# Fitting a helical minibinder to a bacterial DNA ligase

A methionine sits beside a proline on a surface loop of our target, a bacterial ATP-dependent DNA ligase, offering a nonpolar patch among charged side chains. The binder is a 66-residue miniprotein that meets this site with two helices.

Target sequence: MADTIDAVVMGYDVGQGKRASFGIGDFLIGVYESDLDSFVTVAKVGTGLTDQEWREMKLKCQMSNVKSKPENYNVKKEMNCDHWVGPKIVVEILADEITKSPMHTSGYALRFPRLVTFREKKPQDATTVQELLNMFKLQQESR

Starting binder: GEQIKKLEEAIKDIIDAAEETAKFVRVQLDAILENPKNKKKRLKKIKNYLLLFVKFAKEQLEEALQ

This is the structural model for those sequences.
């Protein structure tokens, strides 16, 4: 990717293995579909955070827990999370490239996604599906 | 020309999705080894993911070949 995206944290899975002490093994991120006022998925992120960033992510997710998947989250059943969070946490994500994906409702996945920083943004100001599509097209043109 | 470029793009997309699938399978298998209590549920997730990948690969090839 030539640039980063701003993604919304939608949910997380309970940790397995060595990072289980943080309570989060990975988290599901999405982009904004403005036409439907909904969120569509692009990645589950399980690496690419420092220990401090994982602790901050855990705290933010705990503050945003919801009882069930929000109705405006469009998520394939294979990407279901152990826990869902309201659309409040915005993260800047860098990845090596955008790929077409049958597993994500955005139609795209991120290769090797990693956290750059937490953003002070409203979830509706996150990267849109159209912006992600445009980034993918630019990526393909530069090949 | 144009047909070869479409085929190369389809092959790239299939390879990328295969890598995504392999990473998902690796995560599920590692989780089974760490805590086997949910083994059956995780194997079902792997199966469903593989089925989605196979369907995607067929669609990419059909689209590229017209």
């Amino acid at each position: 990717m030539a640039d980063t995206i701003d993604a919304v944290v939608m949910g997380y899975d309970v940790g397995q293995g060595k990072r289980a002490s943080f309570g989060i093994g990975d988290f599901l991120i999405g982009v904004y579909e403005s036409d439907l006022d909904s969120f569509v998925t692009v990645a589950k992120v399980g690496t690419g955070l420092t220990d401090q960033e994982w602790r901050e992510m855990k705290l933010k997710c705990q503050m945003s827990n919801v009882k069930s998947k929000p109705e405006n989250y469009n998520v394939k059943k294979e990407m279901n999370c152990d826990h869902w969070v309201g659309p409040k946490i915005v993260v800047e994500i860098l990845a090596d490239e955008i790929t077409k994906s049958p597993m994500h409702t955005s139609g795209y996945a991120l290769r090797f996604p990693r956290l750059v920083t937490f953003r002070e943004k409203k979830p509706q100001d996150a990267t849109t599906v159209q912006e992600l599509l445009n980034m993918f097209k630019l990526q393909q043109e530069s090949r | 020309g144009e047909q070869i470029k479409k085929l190369e793009e389809a092959i790239k997309d299939i390879i990328d999705a295969a890598e995504e699938t392999a990473k998902f399978v690796r995560v599920q298998l590692d989780a089974i080894l760490e805590n086997p209590k949910n083994k059956k549920k995780r194997l079902k997730k792997i199966k469903n993911y593989l089925l989605l990948f196979v369907k995607f690969a067929k669609e990419q090839l059909e689209e590229a070949l017209q």

The methionine is target M103, and the proline is P102. Binder helix 1 runs past their loop and forms salt bridges with target E97, K100 and R111, while helix 2 lies against the same loop and target E78 and M79. All structures here are computational predictions, and every outcome is calculated from the modelled interface rather than measured.

Each mutant is made from, and compared with, the best design so far. Swapped residues always belong to the binder.

## A31->L and N48->D

A31 on helix 1 grazes target Q16, and N48 on helix 2 rests against target E78. The pair of swaps is predicted to diminish binding. L31 makes only glancing contacts, while D48 puts a negative charge beside E78, so repulsion is a plausible cause.

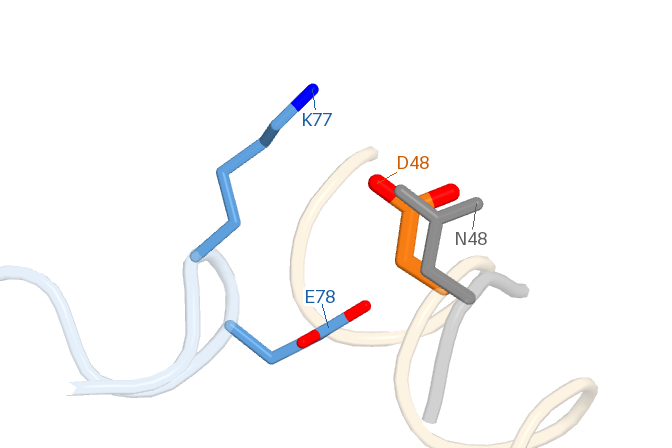
N48->D beside target K77 and E78, with the old side chain gray, the new one orange and target residues blue. In every panel, a dashed line is a polar contact in that particular model; the text counts only contacts that most of the models share.

## E19->I and F56->Y

E19 on helix 1 forms a salt bridge with target R111, and F56 on helix 2 lies against target K100 and P102. This mutant is predicted to diminish binding greatly. Isoleucine cannot keep the bridge, and Y56 retains only P102. Either loss could contribute.

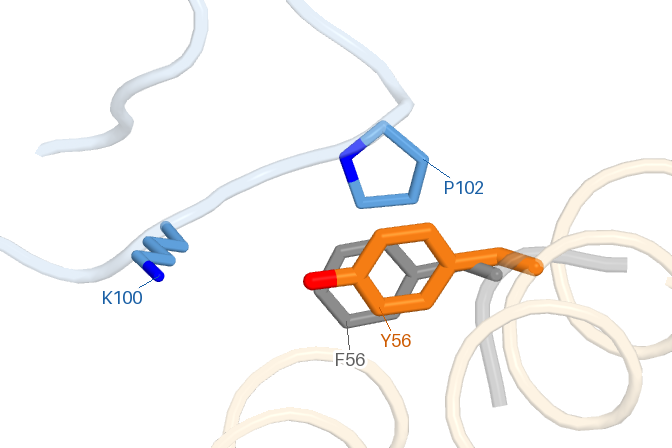
F56->Y with target K100 and P102.

## E19->Q and E20->P

E19 pairs with target R111, while E20 hydrogen-bonds to target S101 and touches M103. A large drop in binding is predicted. No reliable placement emerges for the binder, perhaps because proline, lacking a backbone NH, disrupts helix 1.

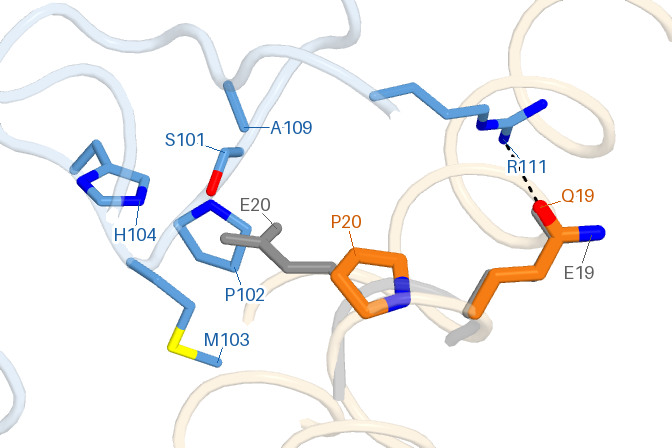
E19->Q and E20->P near target S101, M103 and R111.

## K23->I and R42->N

K23 on helix 1 only brushes target F112, as R42 on helix 2 does target Q16. Together the swaps are predicted to diminish binding sharply. I23 still brushes F112 and N42 has no steady partner, changes too small to explain the result.

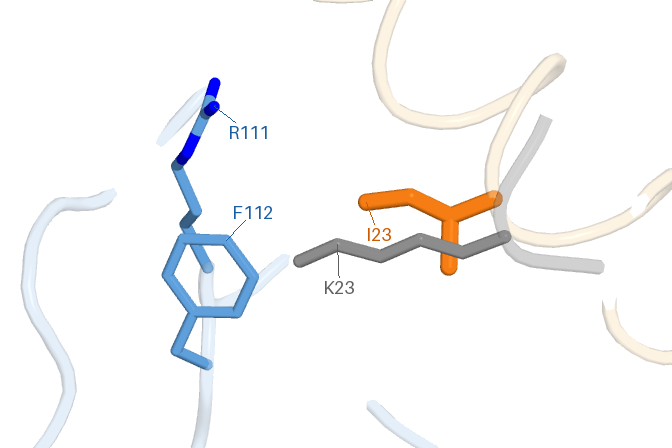
K23->I with target R111 and F112.

## E20->A and F24->Q

E20 engages target S101 and M103, and F24, a turn further along, skims target E78 and M79. Predicted binding falls steeply. Q24 reaches M103, but A20 hardly does, and binder L52 loses it. The missing S101 hydrogen bond and looser packing may both matter.

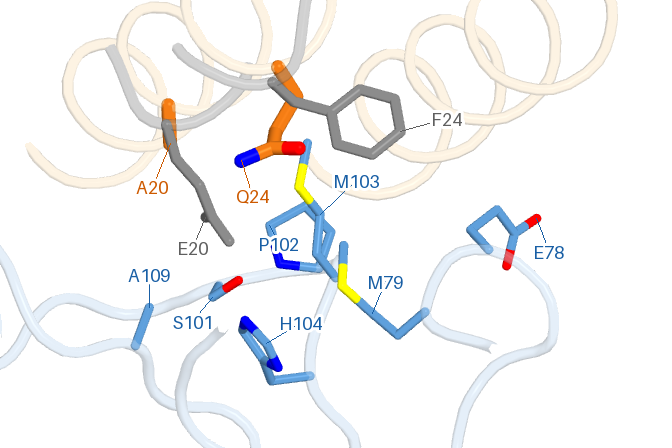
E20->A and F24->Q near target M79, S101 and M103.

## L52->F and F56->R

On helix 2, L52 contacts target E78 and M103, and F56 covers target K100 and P102. These swaps are predicted to diminish binding severely. The binder's position becomes uncertain. Crowding at 52, or a positive charge near K100, could be responsible.

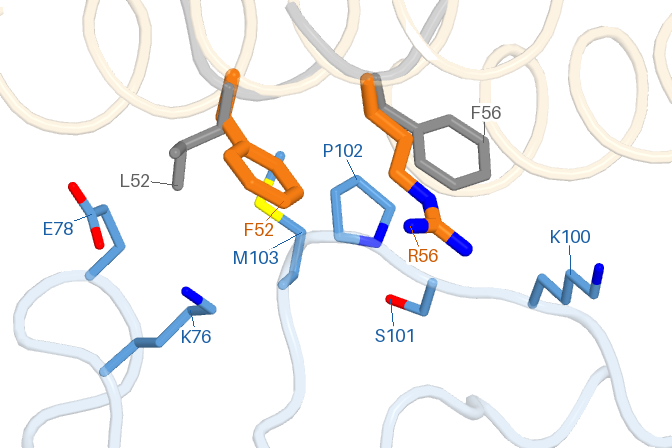
L52->F and F56->R, laid onto the earlier pose, near target E78, K100, P102 and M103.

## R42->H and F56->Y

R42 lightly touches target Q16, while F56 meets target K100 and P102. The combination is predicted to diminish binding. H42 finds no lasting contact, and Y56 again keeps only P102, suggesting that the added hydroxyl suits this spot poorly.

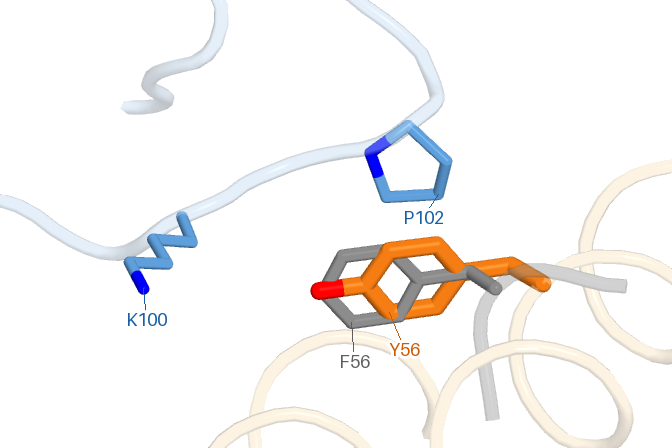
F56->Y beside target K100 and P102.

## N48->L and F56->L

N48 sits against target E78, and F56 against target K100 and P102. Binding is predicted to be far weaker. With no dependable pose, we can only guess that leucine replaces neither the polar amide nor the broad ring well.

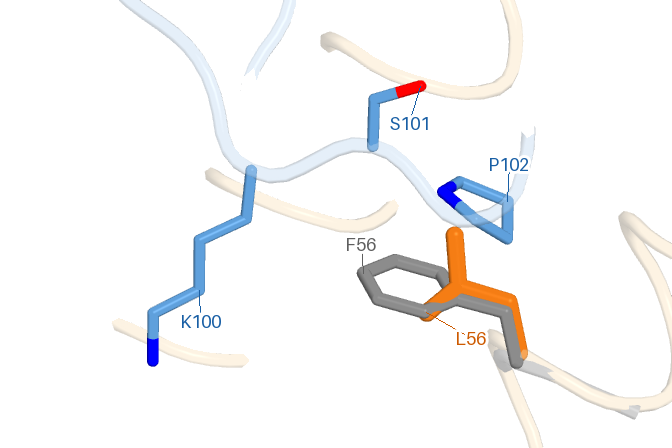
F56->L, laid onto the earlier pose, with target K100, S101 and P102.

## D13->N and L51->K

D13 on helix 1 forms a salt bridge with target K100, whereas L51 on helix 2 has no steady target partner. This mutant is predicted to boost binding, and both swaps carry forward. N13 still leans on K100 without the bridge, and K51 stays clear of the target. The contacts do not explain the gain.

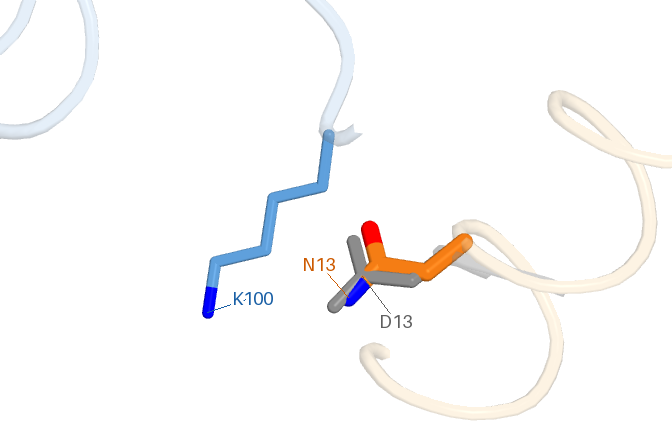
D13->N with target K100.

## D16->S and Y49->E

D16 on helix 1 touches target T99 and pairs with R111, close to the like-charged E97. Y49 on helix 2 covers target M79 and M103. The swaps are predicted to diminish binding greatly, and no clear pose results. A carboxylate probably suits two methionines poorly, and serine gives up the salt bridge.

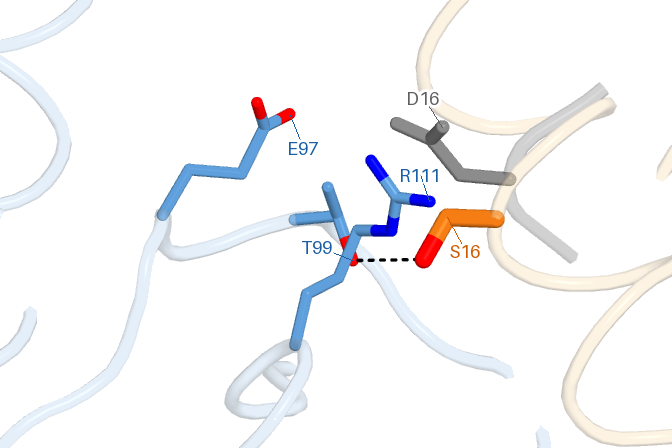
D16->S near target E97, T99 and R111.

## E34->A and Y49->M

E34 on helix 1 rests on target Q16, and Y49 on target M79 and M103. Here the prediction is a boost in binding, making this the best design so far. A34 just grazes Q16, M49 lies against target E78 and M103, and binder N48 gains a hydrogen bond to E78. Flexible methionine may fit better between the loops, though neither swap is tested alone.

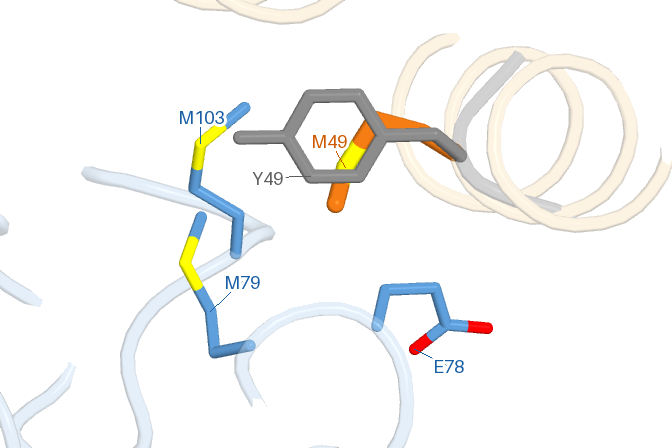
Y49->M with target E78, M79 and M103.

## A17->L and F56->W

A17 on helix 1 and F56 both contact target P102, with F56 also reaching target K100. Enlarging both is predicted to diminish binding sharply. The binder cannot be placed with confidence, possibly because there is little spare room around the proline.

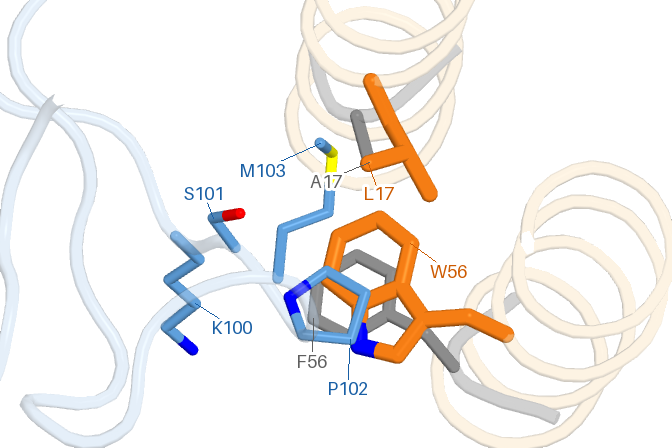
A17->L and F56->W near target K100, P102 and M103.

## M49->W and F56->H

M49 touches target E78 and M103, and F56 target K100 and P102. Predicted binding drops a long way. W49 adds target M79, but H56 loses K100 and binder N48 loses its hydrogen bond. The smaller, more polar histidine may cover the loop less well.

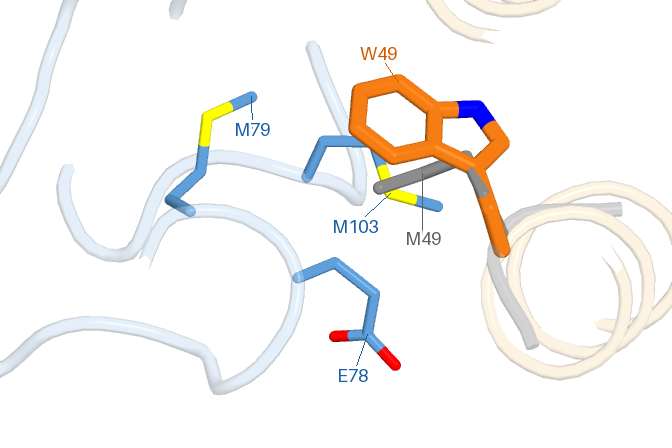
M49->W with target E78, M79 and M103.

## F24->Y and Q28->E

F24 now lies against target E78, M79 and M103, while Q28, also on helix 1, has no steady partner. The swaps are predicted to boost binding, and both are kept. Y24 contacts target K44, M79 and M103, and hydrogen-bonds to target H104 and the K44 backbone. Since E28 remains unengaged, the likelier contributor is tyrosine, whose hydroxyl can both donate and accept a hydrogen bond while its ring covers the methionines.

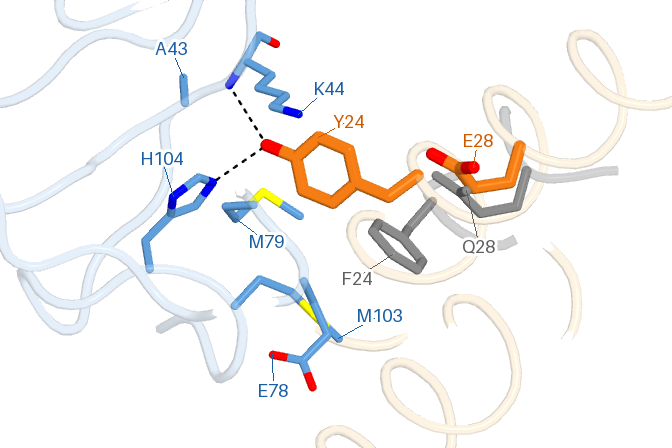
F24->Y and Q28->E with target K44, M79, M103 and H104.

## N13->W and F56->W

N13 and F56 share target K100, and F56 also meets target P102. Two tryptophans here are predicted to diminish binding severely. The binder adopts a different pose, with W13 unengaged and W56 on target M63, which suggests that the original site cannot accommodate the bulk.

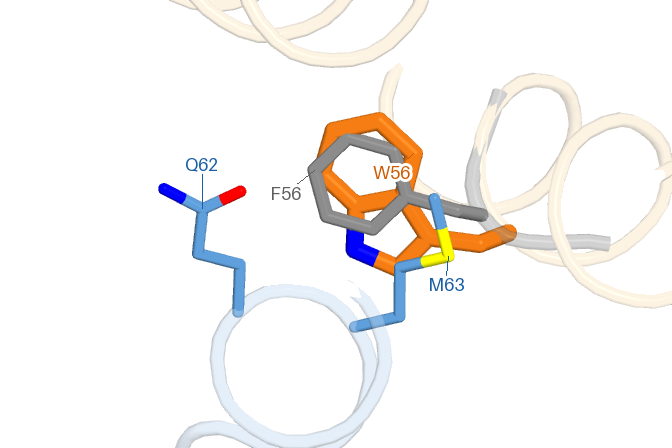
F56->W near target Q62 and M63, with the old binder laid onto the new pose.

## A17->D and A34->K

A17 sits on target P102, and A34 now rests against target Q16. A large loss of binding is predicted. K34 only skims target Q16 and G17. D17 stays on P102, but binder E20 leaves target S101 and M103 for R111. A charge against the nonpolar proline may unsettle this region.

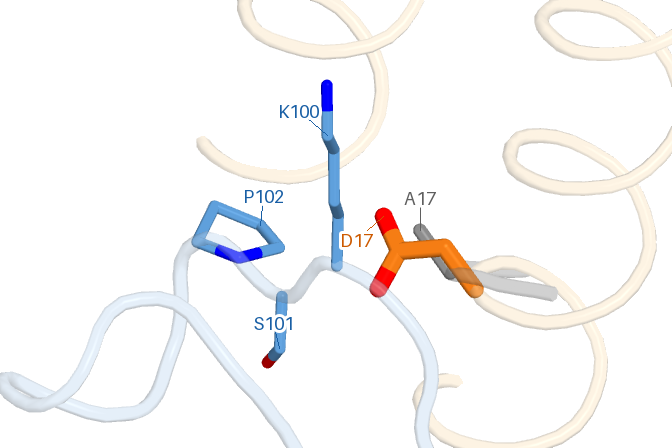
A17->D with target K100, S101 and P102.

## A17->V and F53->Y

A17 contacts target P102, and F53 on helix 2 brushes target P102 and M103. This pair is predicted to diminish binding greatly. V17 keeps P102, but the pose shifts, Y53 has no steady contact and binder Y24 loses target K44. Even valine may be too bulky at 17.

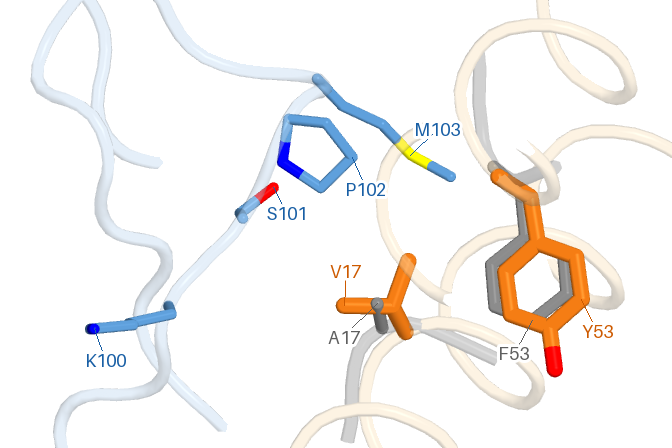
A17->V and F53->Y near target P102 and M103.

## E19->F and M49->L

E19 bridges to target R111, and M49 meets target E78 and M103. Predicted binding is essentially unchanged. F19 settles against target F112, and L49 keeps the partners of M49. Aromatic packing may make up for the lost salt bridge.

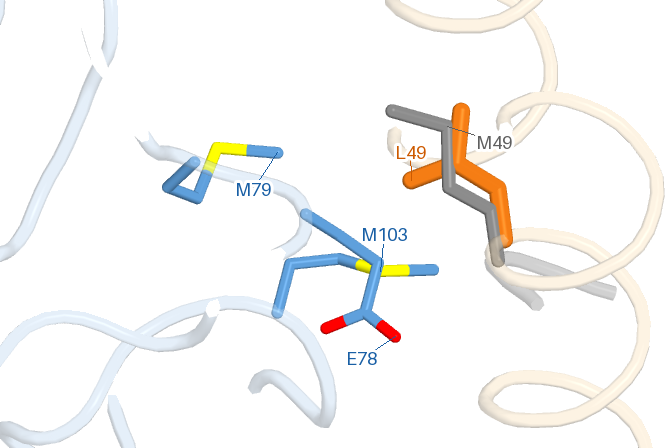
M49->L with target E78, M79 and M103.

## E20->M and K45->T

E20 engages target S101 and M103, while K45 on helix 2 touches target E78 near the like-charged target K44. The mutant is predicted to diminish binding sharply. T45 keeps E78, but M20 merely grazes target L110, and binder A17 and Y24 lose target P102 and K44, respectively. The E20 hydrogen bond may help hold helix 1 in position.

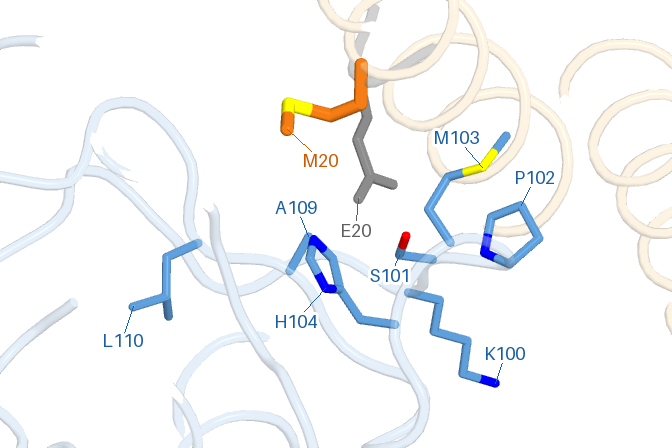
E20->M near target S101, M103 and L110.

## The final design and what this target wants

The best design overall carries D13->N, F24->Y, Q28->E, E34->A, Y49->M and L51->K. It is predicted to bind far better than the start, with a confidently modelled interface.

Final binder: GEQIKKLEEAIKNIIDAAEETAKYVRVELDAILANPKNKKKRLKKIKNMLKLFVKFAKEQLEEALQ

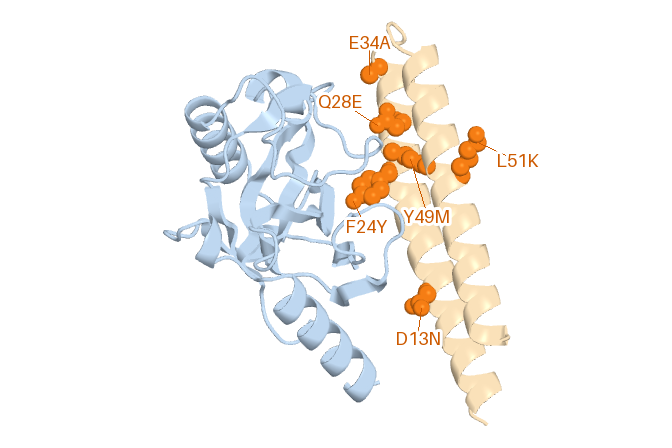
The final complex, with the target pale blue, the binder pale orange and side chains that differ from the start as orange spheres.

The predictions favor snug nonpolar packing around target P102 and M103, edged with hydrogen bonds. Because the swaps come in pairs, each positional preference is an inference. On binder helix 1, the favored set is a small alanine at 17 against target P102, glutamate at 20 bonding to target S101, and tyrosine at 24 reaching target K44 and H104. On helix 2, it is methionine or perhaps leucine at 49 and leucine at 52 beside target M103, with phenylalanine at 56 across target K100 and P102.

Some salt bridges look negotiable, since neutral asparagine serves at binder position 13 and phenylalanine appears tolerated at 19. The predictions argue against bulk or charge at 17, proline within helix 1, nonpolar replacements at 20, and acidic side chains at 48 or 49. They also favor leaving binder F56 alone, as every mutant that replaces it is predicted to diminish binding.